Researcher: This site on a carrier domain-containing protein from Rhodococcus mixes greasy helical side chains with acidic ones, so a binder has to cover the former without stranding the latter away from water. Our binder is a nanobody.

The target sequence: MQRSQFDSVLAALAPESVVAPDRPFSQSSIDSLGVVNILVAIEDAFGVEFDEQSLTAGMALSPDVLFDTVSNLAAA

The starting nanobody: DVQLVESGGGLVQPGGSLRLSCAASESISGIRLLAWYRQGPGEQRELVAVILRSGSAFYADSVKGRFTISRDNAKNMVYLLMSNLRPEDTAVYYCNRLSGGPWGQGTQVTVSS

Predicted structure:
């Protein structure tokens, strides 16, 4: 999976997060419900499925960590 | 397709409580993400709460601490317990899968003030 493709999808969902890719979502004014929405949209866009631990811990993810997580799921 | 039918709405005074119900036509035990949405007059439909298969739940900041989403997989029911209702909670409430599906008719909640 290419980072540019991931960034394009994320920019449509959370544009402020793309400019600070090492910042956890908890520090981006996005609430936990918004993060779950983002994660589900990412699932649809890349054909992956997050486990419940990832969904419940989504606020601690950053765009960088999320990209690595999605890349690993897509490679499996 | 799972059909989801909302009920339990009504007219309440500010500070009041209601419990909304969502009856599924099929088993919901395999549905990972179930949600309540609402649409106020002249507004877009907005996500209010989500519940995972495990029972873990997430809420919009505007309802956190006042609303509780729950699911009963054995009865194929999703619930929204609303407390300390405010006029801004006035809306048609909808139950659906978070990843989409057909919309039901919704159930009207009116908080009079």

Modeller: Every structure and binding outcome here is a computational prediction, not a measurement. Numbering runs sequentially along each chain, not by an antibody scheme. Mutations are always in the binder, and are made on and compared with the best so far, the working design.

Researcher: Do L33A and S54R make this binder stickier?

Modeller: No, it is predicted to be about equally sticky, so neither is kept. Binder R54 loses serine's side-chain hydrogen bond to target E52 but keeps the backbone one, and binder A33 settles against target V40. New salt bridges from binder R32 and R53 to target E49 may offset the loss.

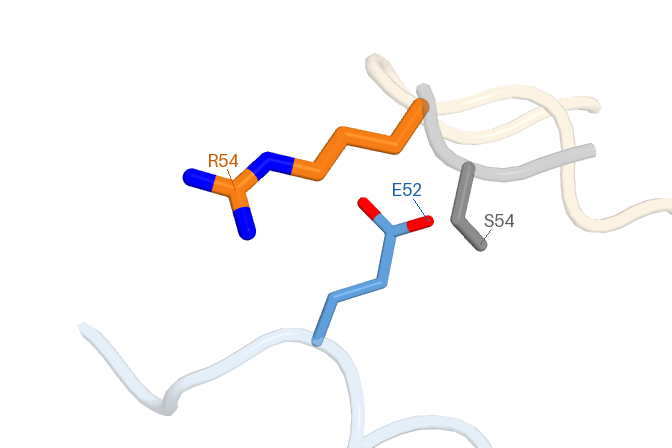
S54R beside target E52, with the old side chain gray, the new one orange and the target blue. Here and below, any dashes link polar atoms that lie close in one sampled model; the text counts only contacts that most of the models share.

Researcher: Do R32K and L98N hurt or help binding?

Modeller: They hurt, in the prediction. Binder K32 keeps the salt bridge to target E43 and adds one to E49, but binder N98 only grazes target V40, which leucine covered. Losing that hydrophobic contact may contribute.

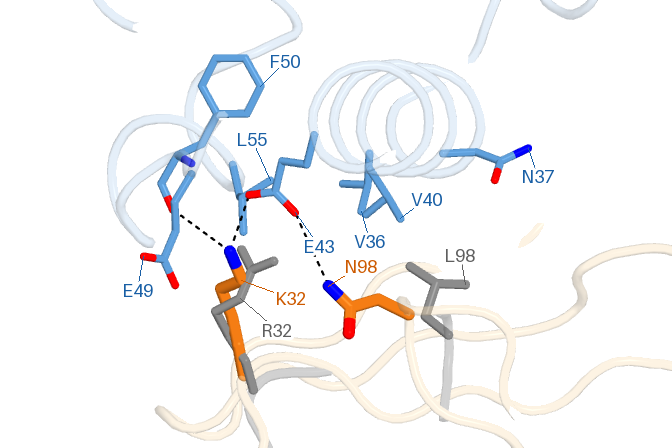
R32K and L98N with target V40, E43 and E49.

Researcher: I'm considering ordering R32K with Y59N. Does it bind better or worse?

Modeller: Worse; predicted binding drops. Lysine again pairs with target E43 and E49, and binder position 59 stays at the fringe of the interface. The contacts don't explain the drop.

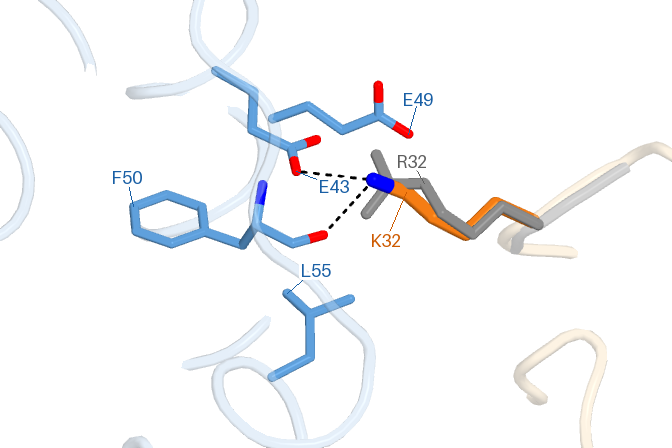
R32K with target E43, E49, F50 and L55.

Researcher: Are R53F, S54V and F58Y expected to enhance or reduce affinity?

Modeller: They are expected to reduce it greatly. No reliable bound arrangement emerges, so the new contacts are unknown. Valine cannot make serine's side-chain hydrogen bond to target E52, and tyrosine adds a hydroxyl to a ring lying against target L33 and V36. Either could matter.

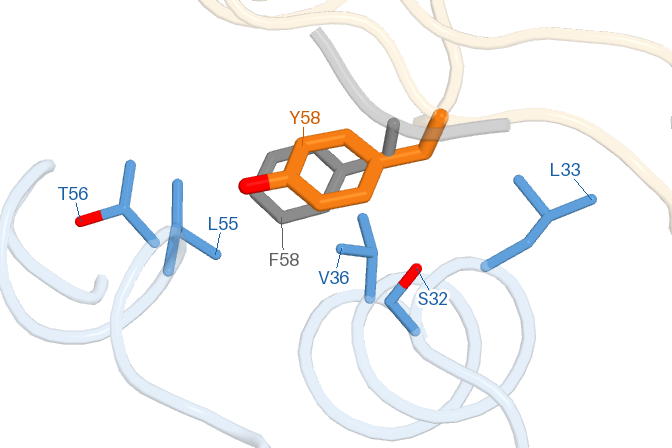
F58Y with target S32, L33, V36 and T56.

Researcher: Is a design with R32K, L52Y and F58L stickier?

Modeller: No, less sticky as modelled. Binder Y52 gains contact with target T56 while the smaller L58 loses it, and binder S54 gives up its backbone hydrogen bond to target E52. No single mutation can be blamed.

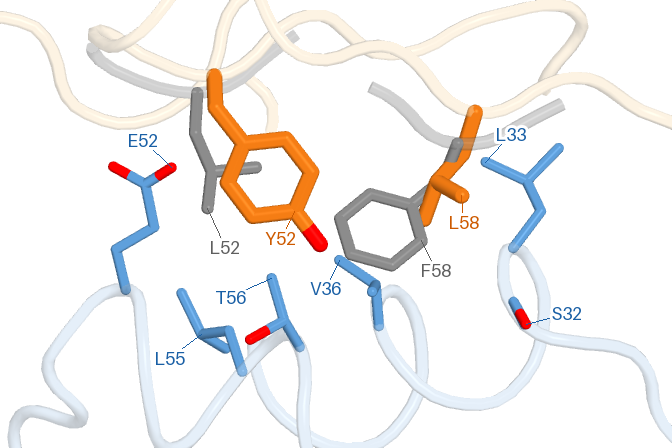
F58L and L52Y with target V36, E52, L55 and T56.

Researcher: Say whether S54I with S56T hurts or helps.

Modeller: Neither, by prediction. Binder I54 trades a side-chain hydrogen bond for simple contact with target E52, which now pairs with binder R53. Binder T56 sits closer against target T56 than serine did. That hydrogen bond seems replaceable.

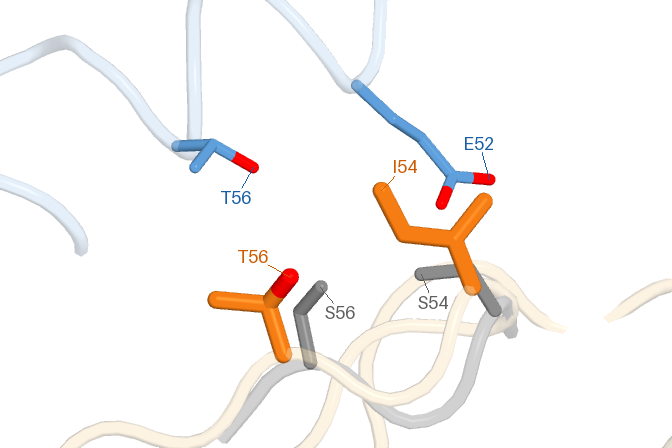
S54I and S56T with target E52 and T56.

Researcher: Would a design carrying R32K, S54R and F58S bind better or worse?

Modeller: Far worse in the prediction, which cannot place the binder with confidence. Serine removes the ring that covered target S32, L33, V36 and T56. That is a plausible cause, though it isn't isolated.

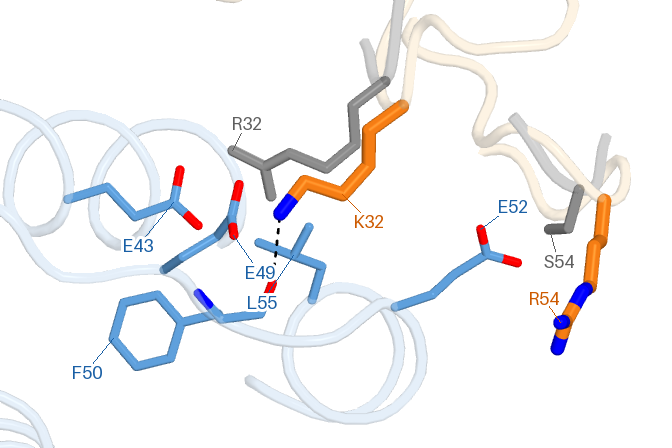
R32K and S54R with target E43, E49 and E52.

Researcher: Should L52N with F58I raise or lower affinity?

Modeller: It is expected to lower it sharply, again leaving no trustworthy complex to inspect. A polar amide replaces the leucine against target E52 and L55, and a branched side chain replaces the flat ring. Together they may disrupt the binder's hydrophobic face.

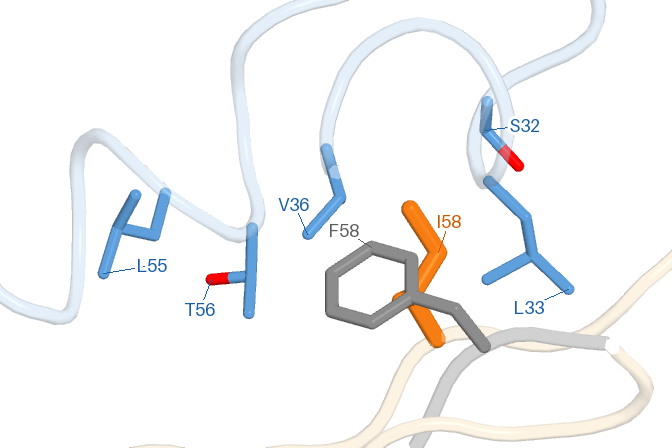
F58I with target L33, V36, L55 and T56.

Researcher: Do L52V, F58M and Y59H make it stickier?

Modeller: No, it is modelled as about equally sticky, so the start remains the working design. Binder V52 exchanges target L55 for T56, and binder M58 holds target V36 and T56 but releases S32 and L33. Binder H59 stays peripheral. Some other hydrophobic combinations are apparently tolerated.

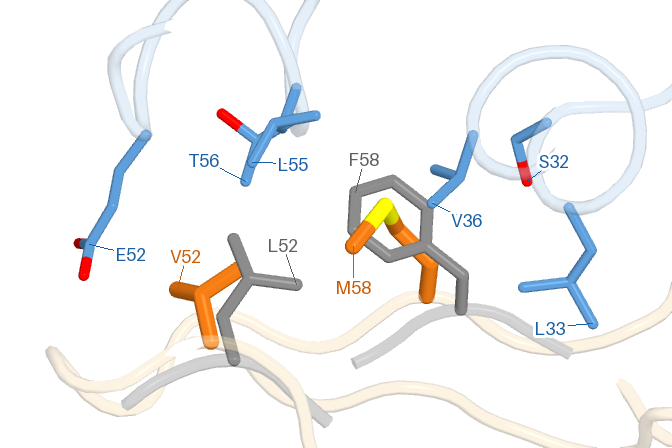
F58M and L52V with target V36, E52, L55 and T56.

Researcher: Do R32S, S56V and G100P help or hurt?

Modeller: They hurt predicted binding. Serine loses arginine's salt bridge to target E43, its contact with E49 and its hydrogen bond to the F50 backbone, probably the main cost. Binder V56 only brushes the target and P100 makes no lasting contact, though binder S99 gains a hydrogen bond to target D44.

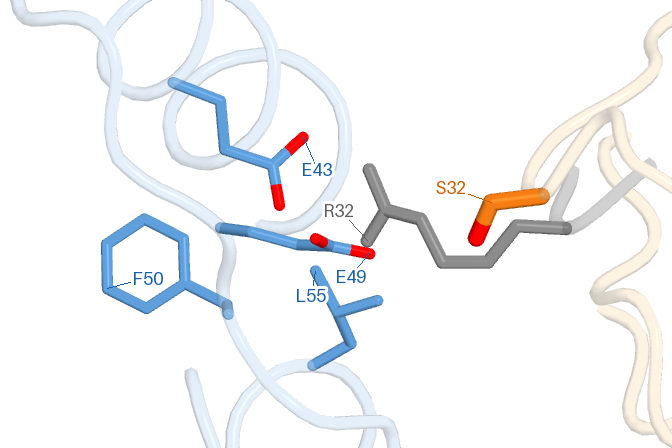
R32S with target E43, E49 and F50.

Researcher: If I order L52F with S56I, should I expect better or worse binding?

Modeller: Better; predicted binding improves, and this becomes the working design. Binder F52 keeps leucine's contacts with target E52 and L55 and extends to T56. Binder I56 also rests on that threonine, which serine hardly reached. The added hydrophobic cover may outweigh losses elsewhere, including binder S54's backbone hydrogen bond.

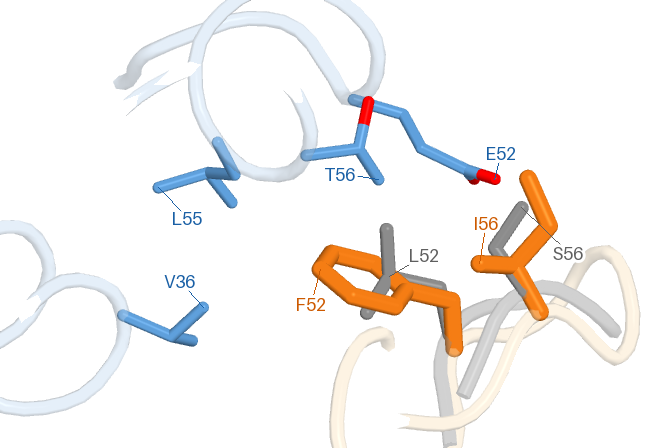
L52F and S56I with target E52, L55 and T56.

Researcher: On that background, are F52Y, F58I and L98W enhancing or reducing?

Modeller: They are expected to be strongly reducing. Binder W98 spreads from target V40 onto V36 and N37, but binder Y52 loses target E52, and binder I58 swaps target T56 for V36. Binder L47 and V50 also lose contacts, suggesting a poorer overall fit.

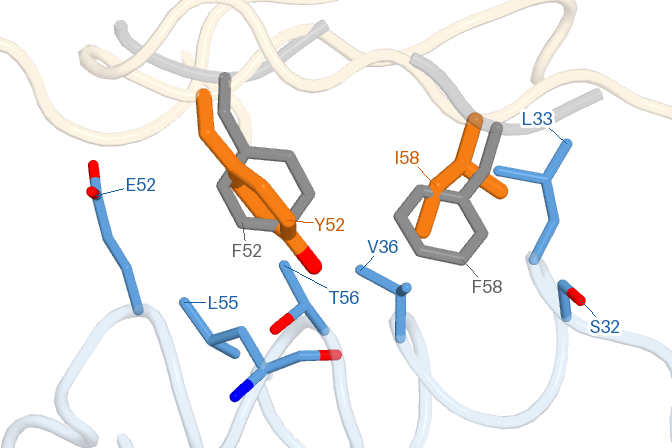
F52Y and F58I with target V36, E52, L55 and T56.

Researcher: Do L33V, S54A and L98I give a stickier binder?

Modeller: No, it is predicted to be far less sticky. Binder V33 loses leucine's faint contacts, and binder A54 cannot make serine's hydrogen bond to target E52. Binder I98 still meets target V40. These modest changes don't account for so large a drop.

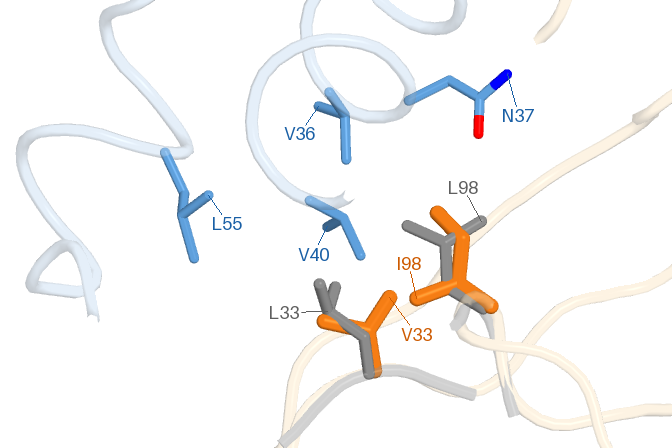
L98I and L33V with target V36, N37, V40 and L55.

Researcher: Say whether L33H, L98F and S99P hurt or help.

Modeller: They help predicted binding, and all three join the working design. Binder H33 lies against target V40 and hydrogen-bonds to E43, where leucine was scarcely engaged. Binder F98 broadens its cover from target V40 to V36 and N37, while binder P99 stays marginal. Binder R32 leaves target E43 and F50 for E49 and the V48 backbone. Fuller coverage of the helix may explain the gain.

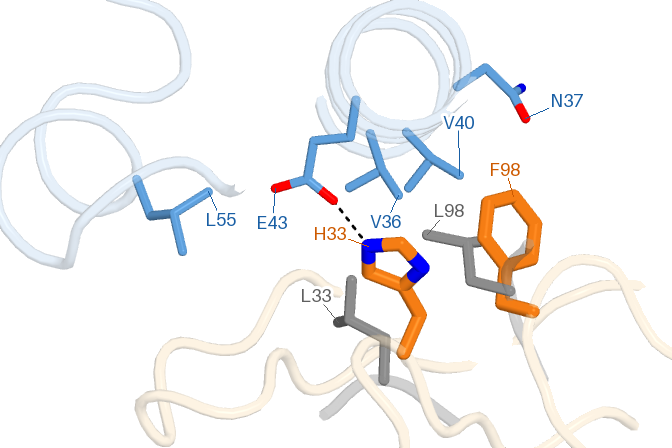
L98F and L33H with target V36, N37, V40 and E43.

Researcher: Does H33Y with F52L bind better or worse than that?

Modeller: Worse; computed binding drops. Tyrosine keeps the hydrogen bond to target E43 and adds contacts. However, binder F52 sits on target V36, V40 and L55 in the working design, whereas leucine reaches only target E52 and L55. Losing that contact with the valines may be the cost.

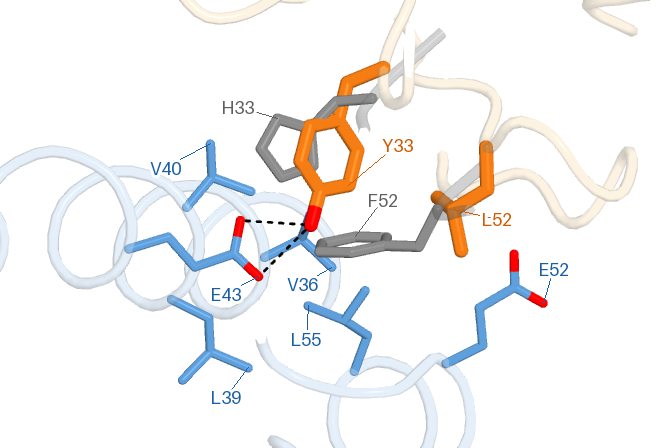
F52L and H33Y with target V36, V40, E43 and L55.

Researcher: Are F52W and F98R expected to enhance or reduce affinity?

Modeller: They are expected to reduce it greatly. Binder W52 gains a hydrogen bond to target E43 but loses V36. Binder R98 abandons target V36, N37 and V40 and merely skims D44. A positive charge without a firm partner seems a poor trade for hydrophobic contact.

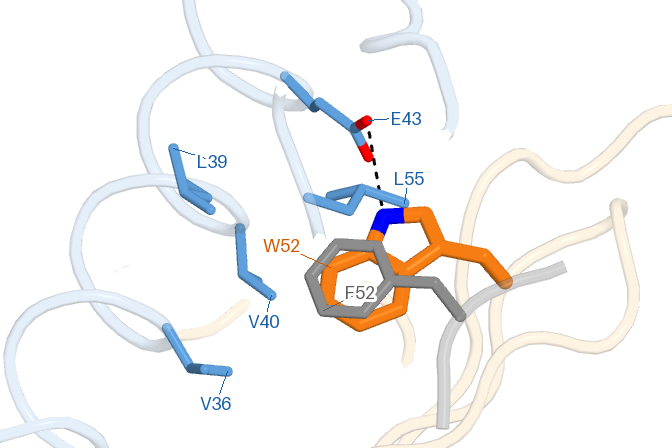
F52W with target V36, V40, E43 and L55.

Researcher: Do H33L and Y59N make it stickier?

Modeller: No, less sticky as modelled. Leucine loses histidine's hydrogen bond to target E43 and its close fit on V40, although binder R32 returns to target E43. That suggests histidine is useful, but Y59N could contribute despite its nearly unchanged contacts.

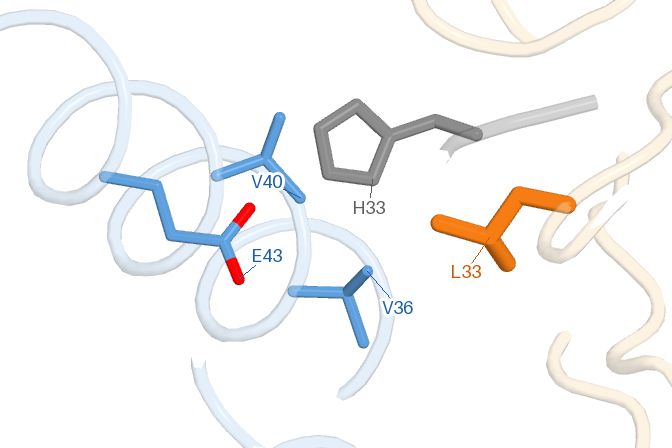
H33L with target V36, V40 and E43.

Researcher: Which design is best overall?

Modeller: The one carrying L33H, L52F, S56I, L98F and S99P. It is predicted to bind far better than the start, with a confidently modelled interface.

Its sequence: DVQLVESGGGLVQPGGSLRLSCAASESISGIRHLAWYRQGPGEQRELVAVIFRSGIAFYADSVKGRFTISRDNAKNMVYLLMSNLRPEDTAVYYCNRFPGGPWGQGTQVTVSS

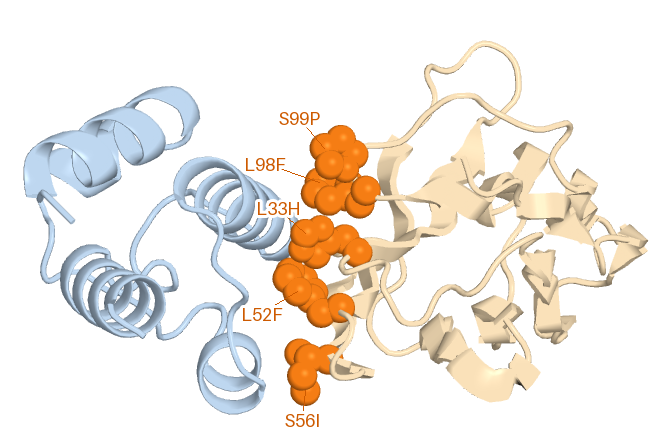
The final complex, with the target pale blue, the binder pale orange and the mutated side chains as orange spheres.

Researcher: So what does this target want from a binder?

Modeller: The predictions favor hydrophobic cover over target V36, V40 and L55, supplied by phenylalanines at binder positions 52, 58 and 98 and supported by V50 and I56. Binder L47 and A60 cover target L33. For the acidic rim, they favor polar partners: binder H33 hydrogen-bonds to target E43, while binder R32 and R53 form salt bridges with target D44 and E49, respectively. Binder position 54 appears more forgiving.

They argue against lysine or serine at binder position 32, serine or isoleucine at 58, and asparagine or arginine at 98. Extra bulk is no guarantee either, since designs with tyrosine or tryptophan at 52, 58 or 98 all fare worse. Because the mutations come in groups, each preference is an inference, but together they favor well-fitted nonpolar rings at the centre and hydrogen-bond donors and positive charges at the edge.